# Nanobody mutations against a Vibrio phage protein

The target is a phage protein from Vibrio, or possibly one domain of it. The modelled site spans several strands, the loops beside them and a helical stretch near the C-terminus.

Target sequence: MNMIAVDKFLPTLRTMVSDRIVLEMKTAIVRAAITFCRKSQAIIHQRTIDLISAGETVNVVEGSDENRNHPGSIKAAKVLGIQSHGQSLLPGMDYIMTGLDAARFYKDACHVQFVSVVEPKPDTRYVPETLLSDWCDIICHGAAAILDSEKTDPESQLTPYHEREFTEGIRRAYRWRIETFPELNPSPERRRREFF

Starting binder, a 119-residue nanobody: QVQLVESGGGLVQPGGSLRLSCAASGFALSDQGTYWVRQAPGKGPEWLSHMSADGKKIKYTDSVKGRFTISRDNAKNTLYLQMNSLKPDDTAVYYCVAPDRSRPFGEYWGQGTQVTVSS

Residues are numbered sequentially along each chain, rather than by an antibody scheme. Nothing here has been tested at the bench: the structures and all changes in binding come from a model. Each variant is compared with the parent sequence, the best design up to that point. All mutations are in the binder, whose three binding loops are CDR1, CDR2 and CDR3.

## p.Tyr35Pro

Tyr35 in CDR1 rests against the target's His111. What happens with proline in its place?

Prediction: binding is about unchanged, and the parent stays. Pro35 contacts target His85 as well as His111, which suggests that a compact nonpolar ring can also fit here.

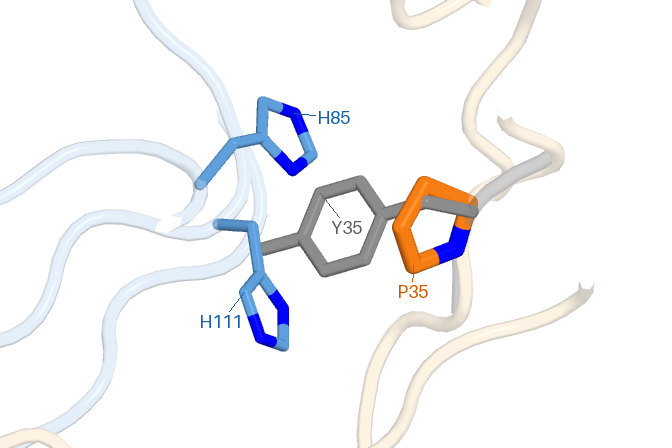
p.Tyr35Pro near target His85 and His111, with the old binder laid onto the new pose; in close-ups the old side chain is gray, the new one orange and target residues blue. Throughout, dashed lines are the polar contacts of just the one model drawn; only those that persist from model to model count as bonds in the text.

## p.Phe105Ile

Phe105 in CDR3 lies against target Gly81, Ile82, Gln83, Gln113, Val115 and Leu184, and its backbone hydrogen-bonds to target Gln46. How does isoleucine compare?

Prediction: the variant is about as likely to bind, by the model, and is not adopted. It docks differently, with Ile105 on target Arg14, so the tie does not show that isoleucine can fill the ring's place.

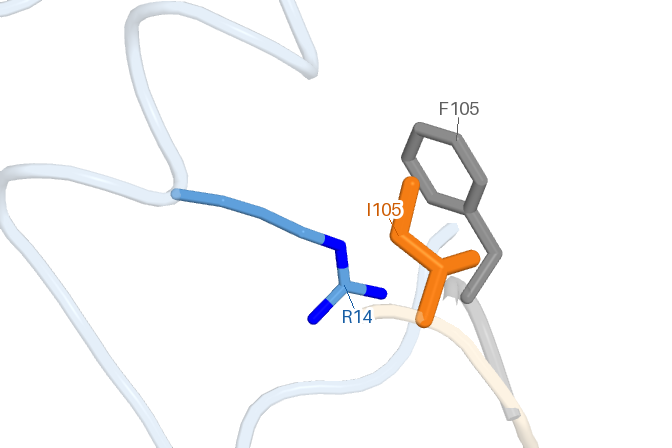
p.Phe105Ile near target Arg14, with the old binder laid onto the new pose.

## p.Tyr35Lys

What if lysine replaces Tyr35 and its contact with target His111?

Prediction: no clear gain or loss, so tyrosine remains. Lys35 hydrogen-bonds to target His85, perhaps making up for the lost packing.

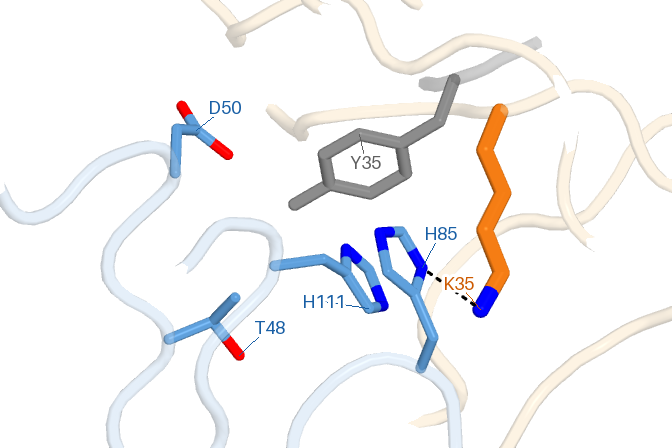
p.Tyr35Lys with target Thr48, Asp50, His85 and His111.

## p.Ala28Thr

Ala28 in CDR1 has no lasting contact with the target. Does threonine make a difference?

Prediction: the variant is expected to be a stronger binder and becomes the parent sequence. The pose shifts, but Thr28 makes no consistent contact either. Any benefit is presumably indirect, perhaps through loop shape.

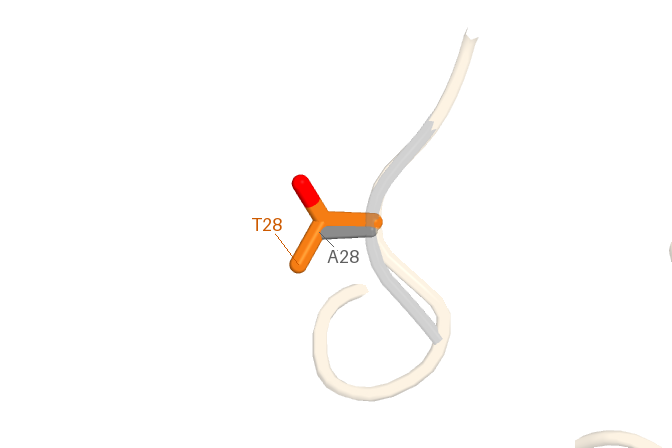
p.Ala28Thr, with the old binder laid onto the new pose and no target residue near enough to draw.

## p.Tyr35Gln

Tyr35 now touches both target His85 and His111. How does glutamine fare?

Prediction: a loss, and tyrosine is kept. Gln35 touches both histidines and hydrogen-bonds to target His85, as does the binder's framework residue Trp47. The contacts do not explain the decline, but they show that extra hydrogen bonds need not improve a design.

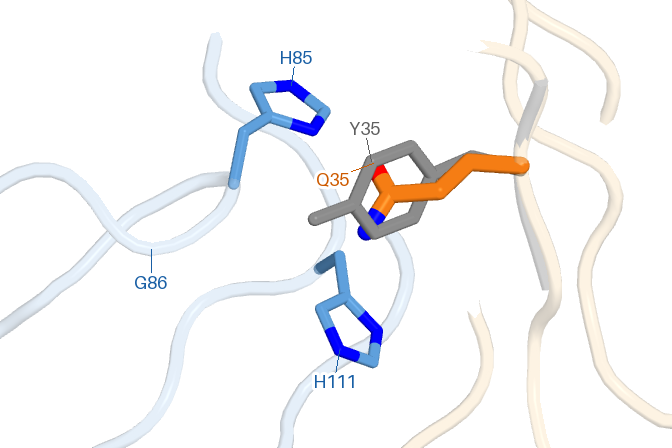
p.Tyr35Gln with target His85, Gly86 and His111.

## p.Lys56Glu and p.Lys57Leu

In CDR2, Lys56 makes no stable target contact, while Lys57 leans on target Leu51. What follows when they become glutamate and leucine?

Prediction: the variant is more likely to bind, by the model, and both mutations are carried forward. Glu56 still has no regular partner, while Leu57 packs against target Asp50 and Leu51. In the shifted pose, binder His50 gains a hydrogen bond to target Asp50, and binder Arg103 gains packing on target Phe181. Leucine plausibly suits a hydrophobic neighbour better than lysine does, but neither mutation can be credited alone.

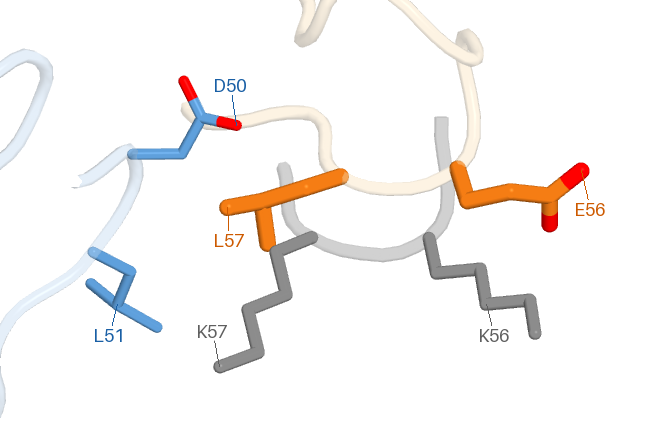
p.Lys57Leu and p.Lys56Glu with target Asp50 and Leu51.

## p.Glu107Asp

In this parent, Glu107 of CDR3 forms a salt bridge with target Arg193. What does the same charge on a shorter side chain do?

Prediction: a large loss, so glutamate stays. Asp107 hydrogen-bonds to target His111 instead, and the pose moves. Binder Arg101 loses its backbone hydrogen bond to target Gln46, and binder Arg103 comes off target Phe181. The shorter reach may unsettle the whole loop.

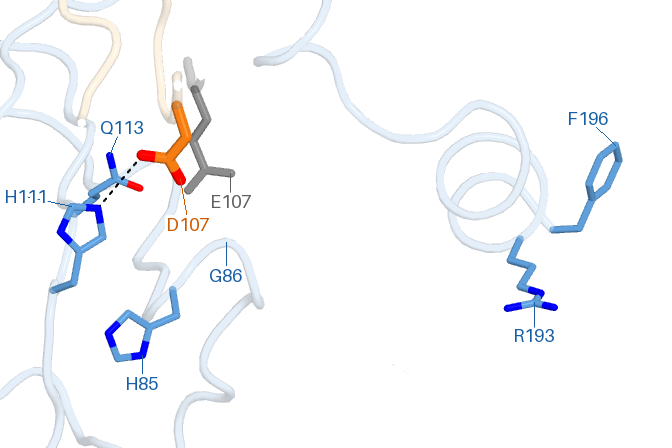
p.Glu107Asp with target His85, Gly86, His111, Gln113, Arg193 and Phe196.

## p.Gly33Ile and p.Arg103Asp

Gly33 in CDR1 only grazes target His111. Arg103 in CDR3 hydrogen-bonds to the backbone of target Thr180, packs against Phe181 and forms a salt bridge with Glu183. What comes of isoleucine at 33 and aspartate at 103?

Prediction: a much weaker binder is expected, and both mutations are dropped. The model cannot place this variant with confidence. Aspartate could repel target Glu183 and isoleucine could crowd CDR1, but the two effects cannot be separated.

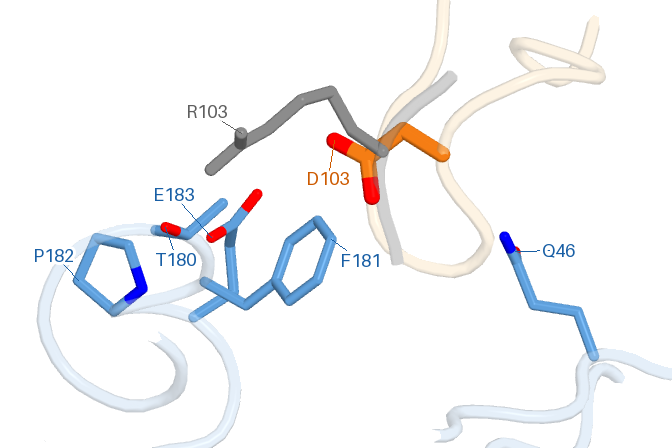
p.Arg103Asp laid onto the earlier design's pose, with target Gln46, Thr180, Phe181, Pro182 and Glu183.

## p.Arg101His

Arg101 in CDR3 hydrogen-bonds through its backbone to target Gln46. How does histidine behave there?

Prediction: little changes in expected binding, and the parent stands. His101 merely brushes target Gln46 and Thr48, suggesting that the hydrogen bond is dispensable in this parent.

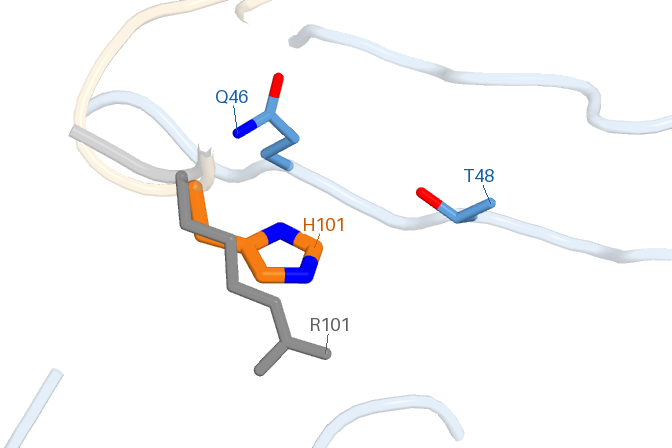
p.Arg101His with target Gln46 and Thr48.

## p.Gly33Pro

Gly33 makes only glancing contact with target His111. What is the effect of proline?

Prediction: a gain, making this the new parent sequence. Pro33 packs against target His111, and binder His50 gains packing and a hydrogen bond with target His85, although binder Ser52 loses contact with target Asp50. Proline may both supply nonpolar surface and stiffen CDR1.

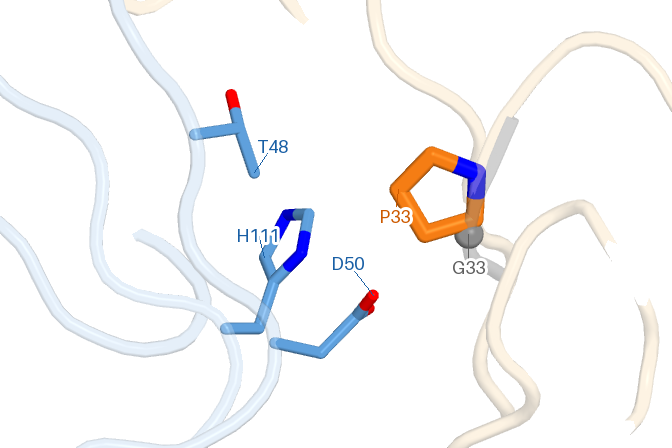
p.Gly33Pro with target Thr48, Asp50 and His111.

## p.Arg101Phe

Arg101 still makes its backbone hydrogen bond to target Gln46. What about phenylalanine?

Prediction: the variant is far less likely to bind, by the model, so arginine remains. Phe101 skims target Gln46 and Thr48 just as histidine did, so contacts do not account for the difference. The position may prefer a polar side chain, though the parent has also changed.

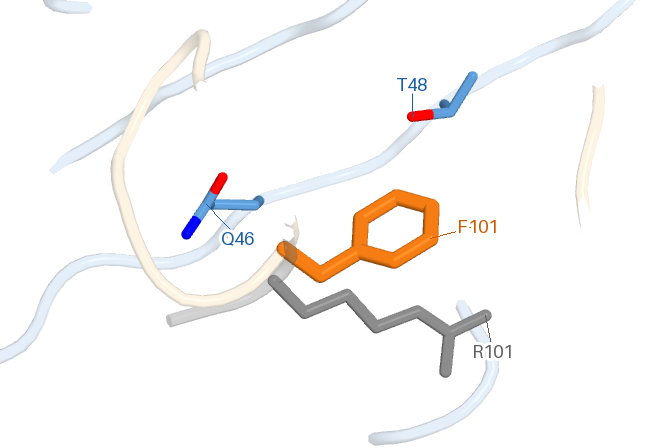
p.Arg101Phe with target Gln46 and Thr48.

## p.Ser102Asn

Ser102 in CDR3 is only lightly in touch with target Phe181. Does asparagine alter anything?

Prediction: binding stays about level, and serine is retained. Asn102 is just as marginal, which may explain the tolerance. Binder Arg101 loses its hydrogen bond to target Gln46 at no evident cost.

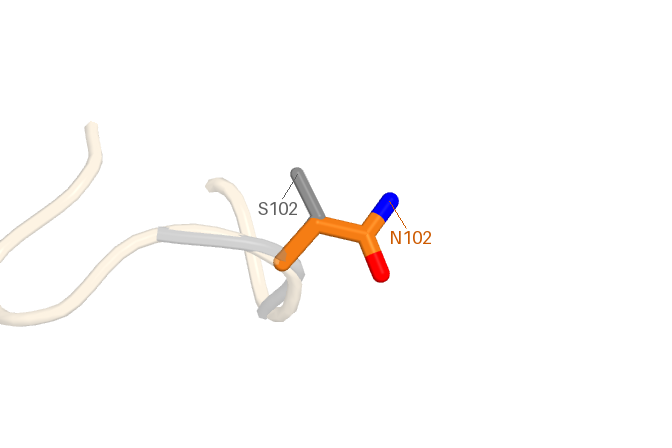
p.Ser102Asn, with no target residue near enough to draw.

## p.Lys59Tyr

Lys59 in CDR2 lies along target Leu51 and Cys110. How does tyrosine do?

Prediction: this is expected to be a far weaker binder, and lysine stays. Tyr59 keeps only target Cys110, and neighbouring contacts rearrange. Target His111 loses binder Pro33 but gains Trp47 packing and a Tyr35 hydrogen bond. Binder Tyr35 leaves target His85, and binder His50 trades its hydrogen bond to target Asp50 for packing. The rigid ring probably fits less well than lysine's flexible chain.

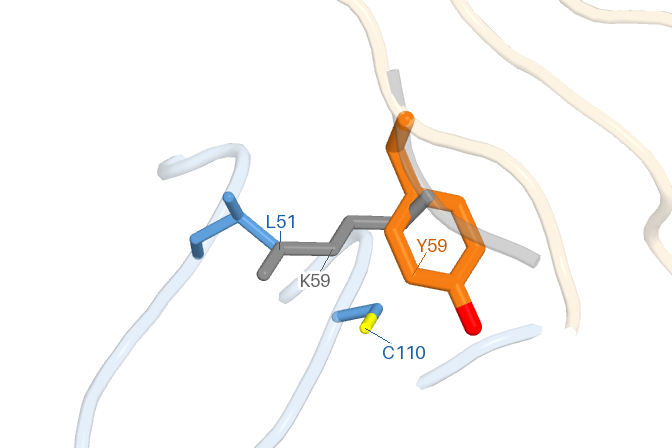
p.Lys59Tyr with target Leu51 and Cys110.

## p.Thr34Ser and p.Arg101Leu

Thr34 in CDR1 has no consistent target partner, while Arg101's backbone bonds to target Gln46. What do serine and leucine bring?

Prediction: a loss, and neither is kept. Ser34 and Leu101 both lack persistent target contacts. The result fits a polar preference at 101, but the serine may contribute too.

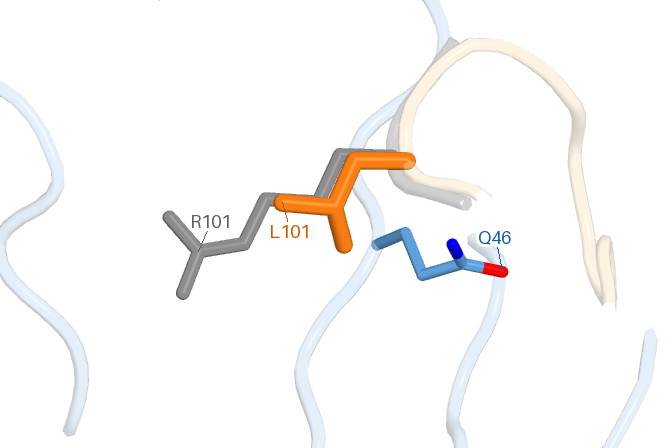
p.Arg101Leu with target Gln46.

## p.Pro33Ala

Pro33 sits against target His111. How does alanine compare?

Prediction: the two are about equally likely to bind, and proline stays. Ala33 just reaches target Asp50 and His111, and binder Arg101 loses its bond to target Gln46. Close packing at 33 seems unnecessary; both residues may simply be less flexible than glycine.

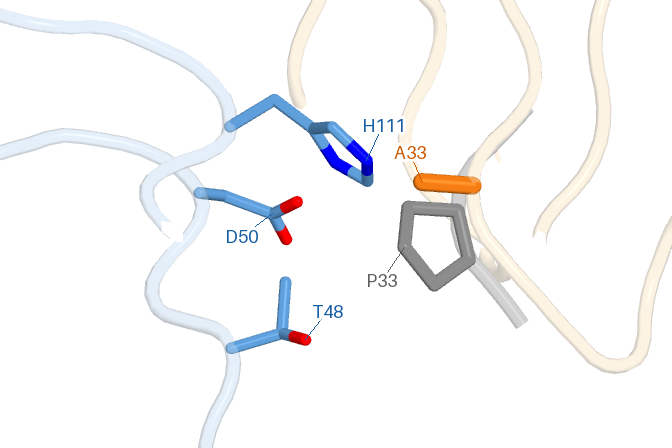
p.Pro33Ala with target Thr48, Asp50 and His111.

## p.Phe105Val

Phe105 covers target Gly81, Ile82, Gln83, Gln113, Val115 and Leu184. What happens with valine?

Prediction: a large loss, so phenylalanine is retained. As with isoleucine, the binder docks differently, with Val105 on target Arg14. Both branched residues seem unable to hold the original pose, which may cost more now that the parent has improved.

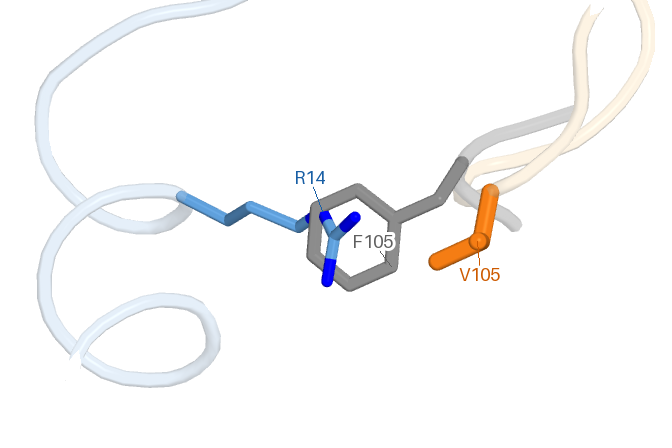
p.Phe105Val near target Arg14, with the old binder laid onto the new pose.

## The final design

The best design carries p.Ala28Thr, p.Gly33Pro, p.Lys56Glu and p.Lys57Leu. It is expected to be a much stronger binder than the start, and its interface is modelled with confidence.

Final sequence: QVQLVESGGGLVQPGGSLRLSCAASGFTLSDQPTYWVRQAPGKGPEWLSHMSADGELIKYTDSVKGRFTISRDNAKNTLYLQMNSLKPDDTAVYYCVAPDRSRPFGEYWGQGTQVTVSS

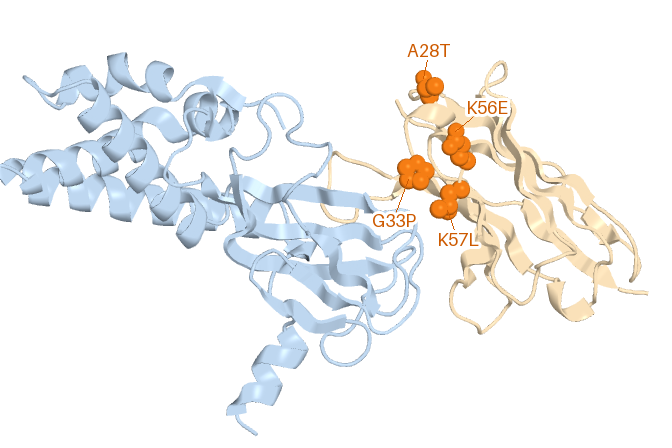
The whole final complex, with the target pale blue, the binder pale orange and side chains that differ from the start as orange spheres.

## What this target wants

In CDR3, the predictions favor aromatic Phe105 on the target's strands and Leu184, alongside Pro104 on target Val115, Phe181, Glu183 and Leu184. They favor positively charged Arg103 facing target Glu183, and a polar residue, arginine or possibly histidine, at 101. Glutamate is preferred to aspartate at 107, although it has no steady contact in the final model.

Around target His85, Cys110 and His111, the favored design uses the rings of binder Tyr35, Trp47 and His50, the last hydrogen-bonding to target Asp50 and His85. Proline or alanine suits binder position 33. Target Leu51 is covered by binder Leu57, introduced together with Glu56, and by the flexible Lys59. Binder Thr28 appears to help indirectly.

The predictions argue against small branched residues at 105, phenylalanine at 101, tyrosine at 59 and glutamine at 35. They also disfavor pairing Ile33 with Asp103, or Ser34 with Leu101.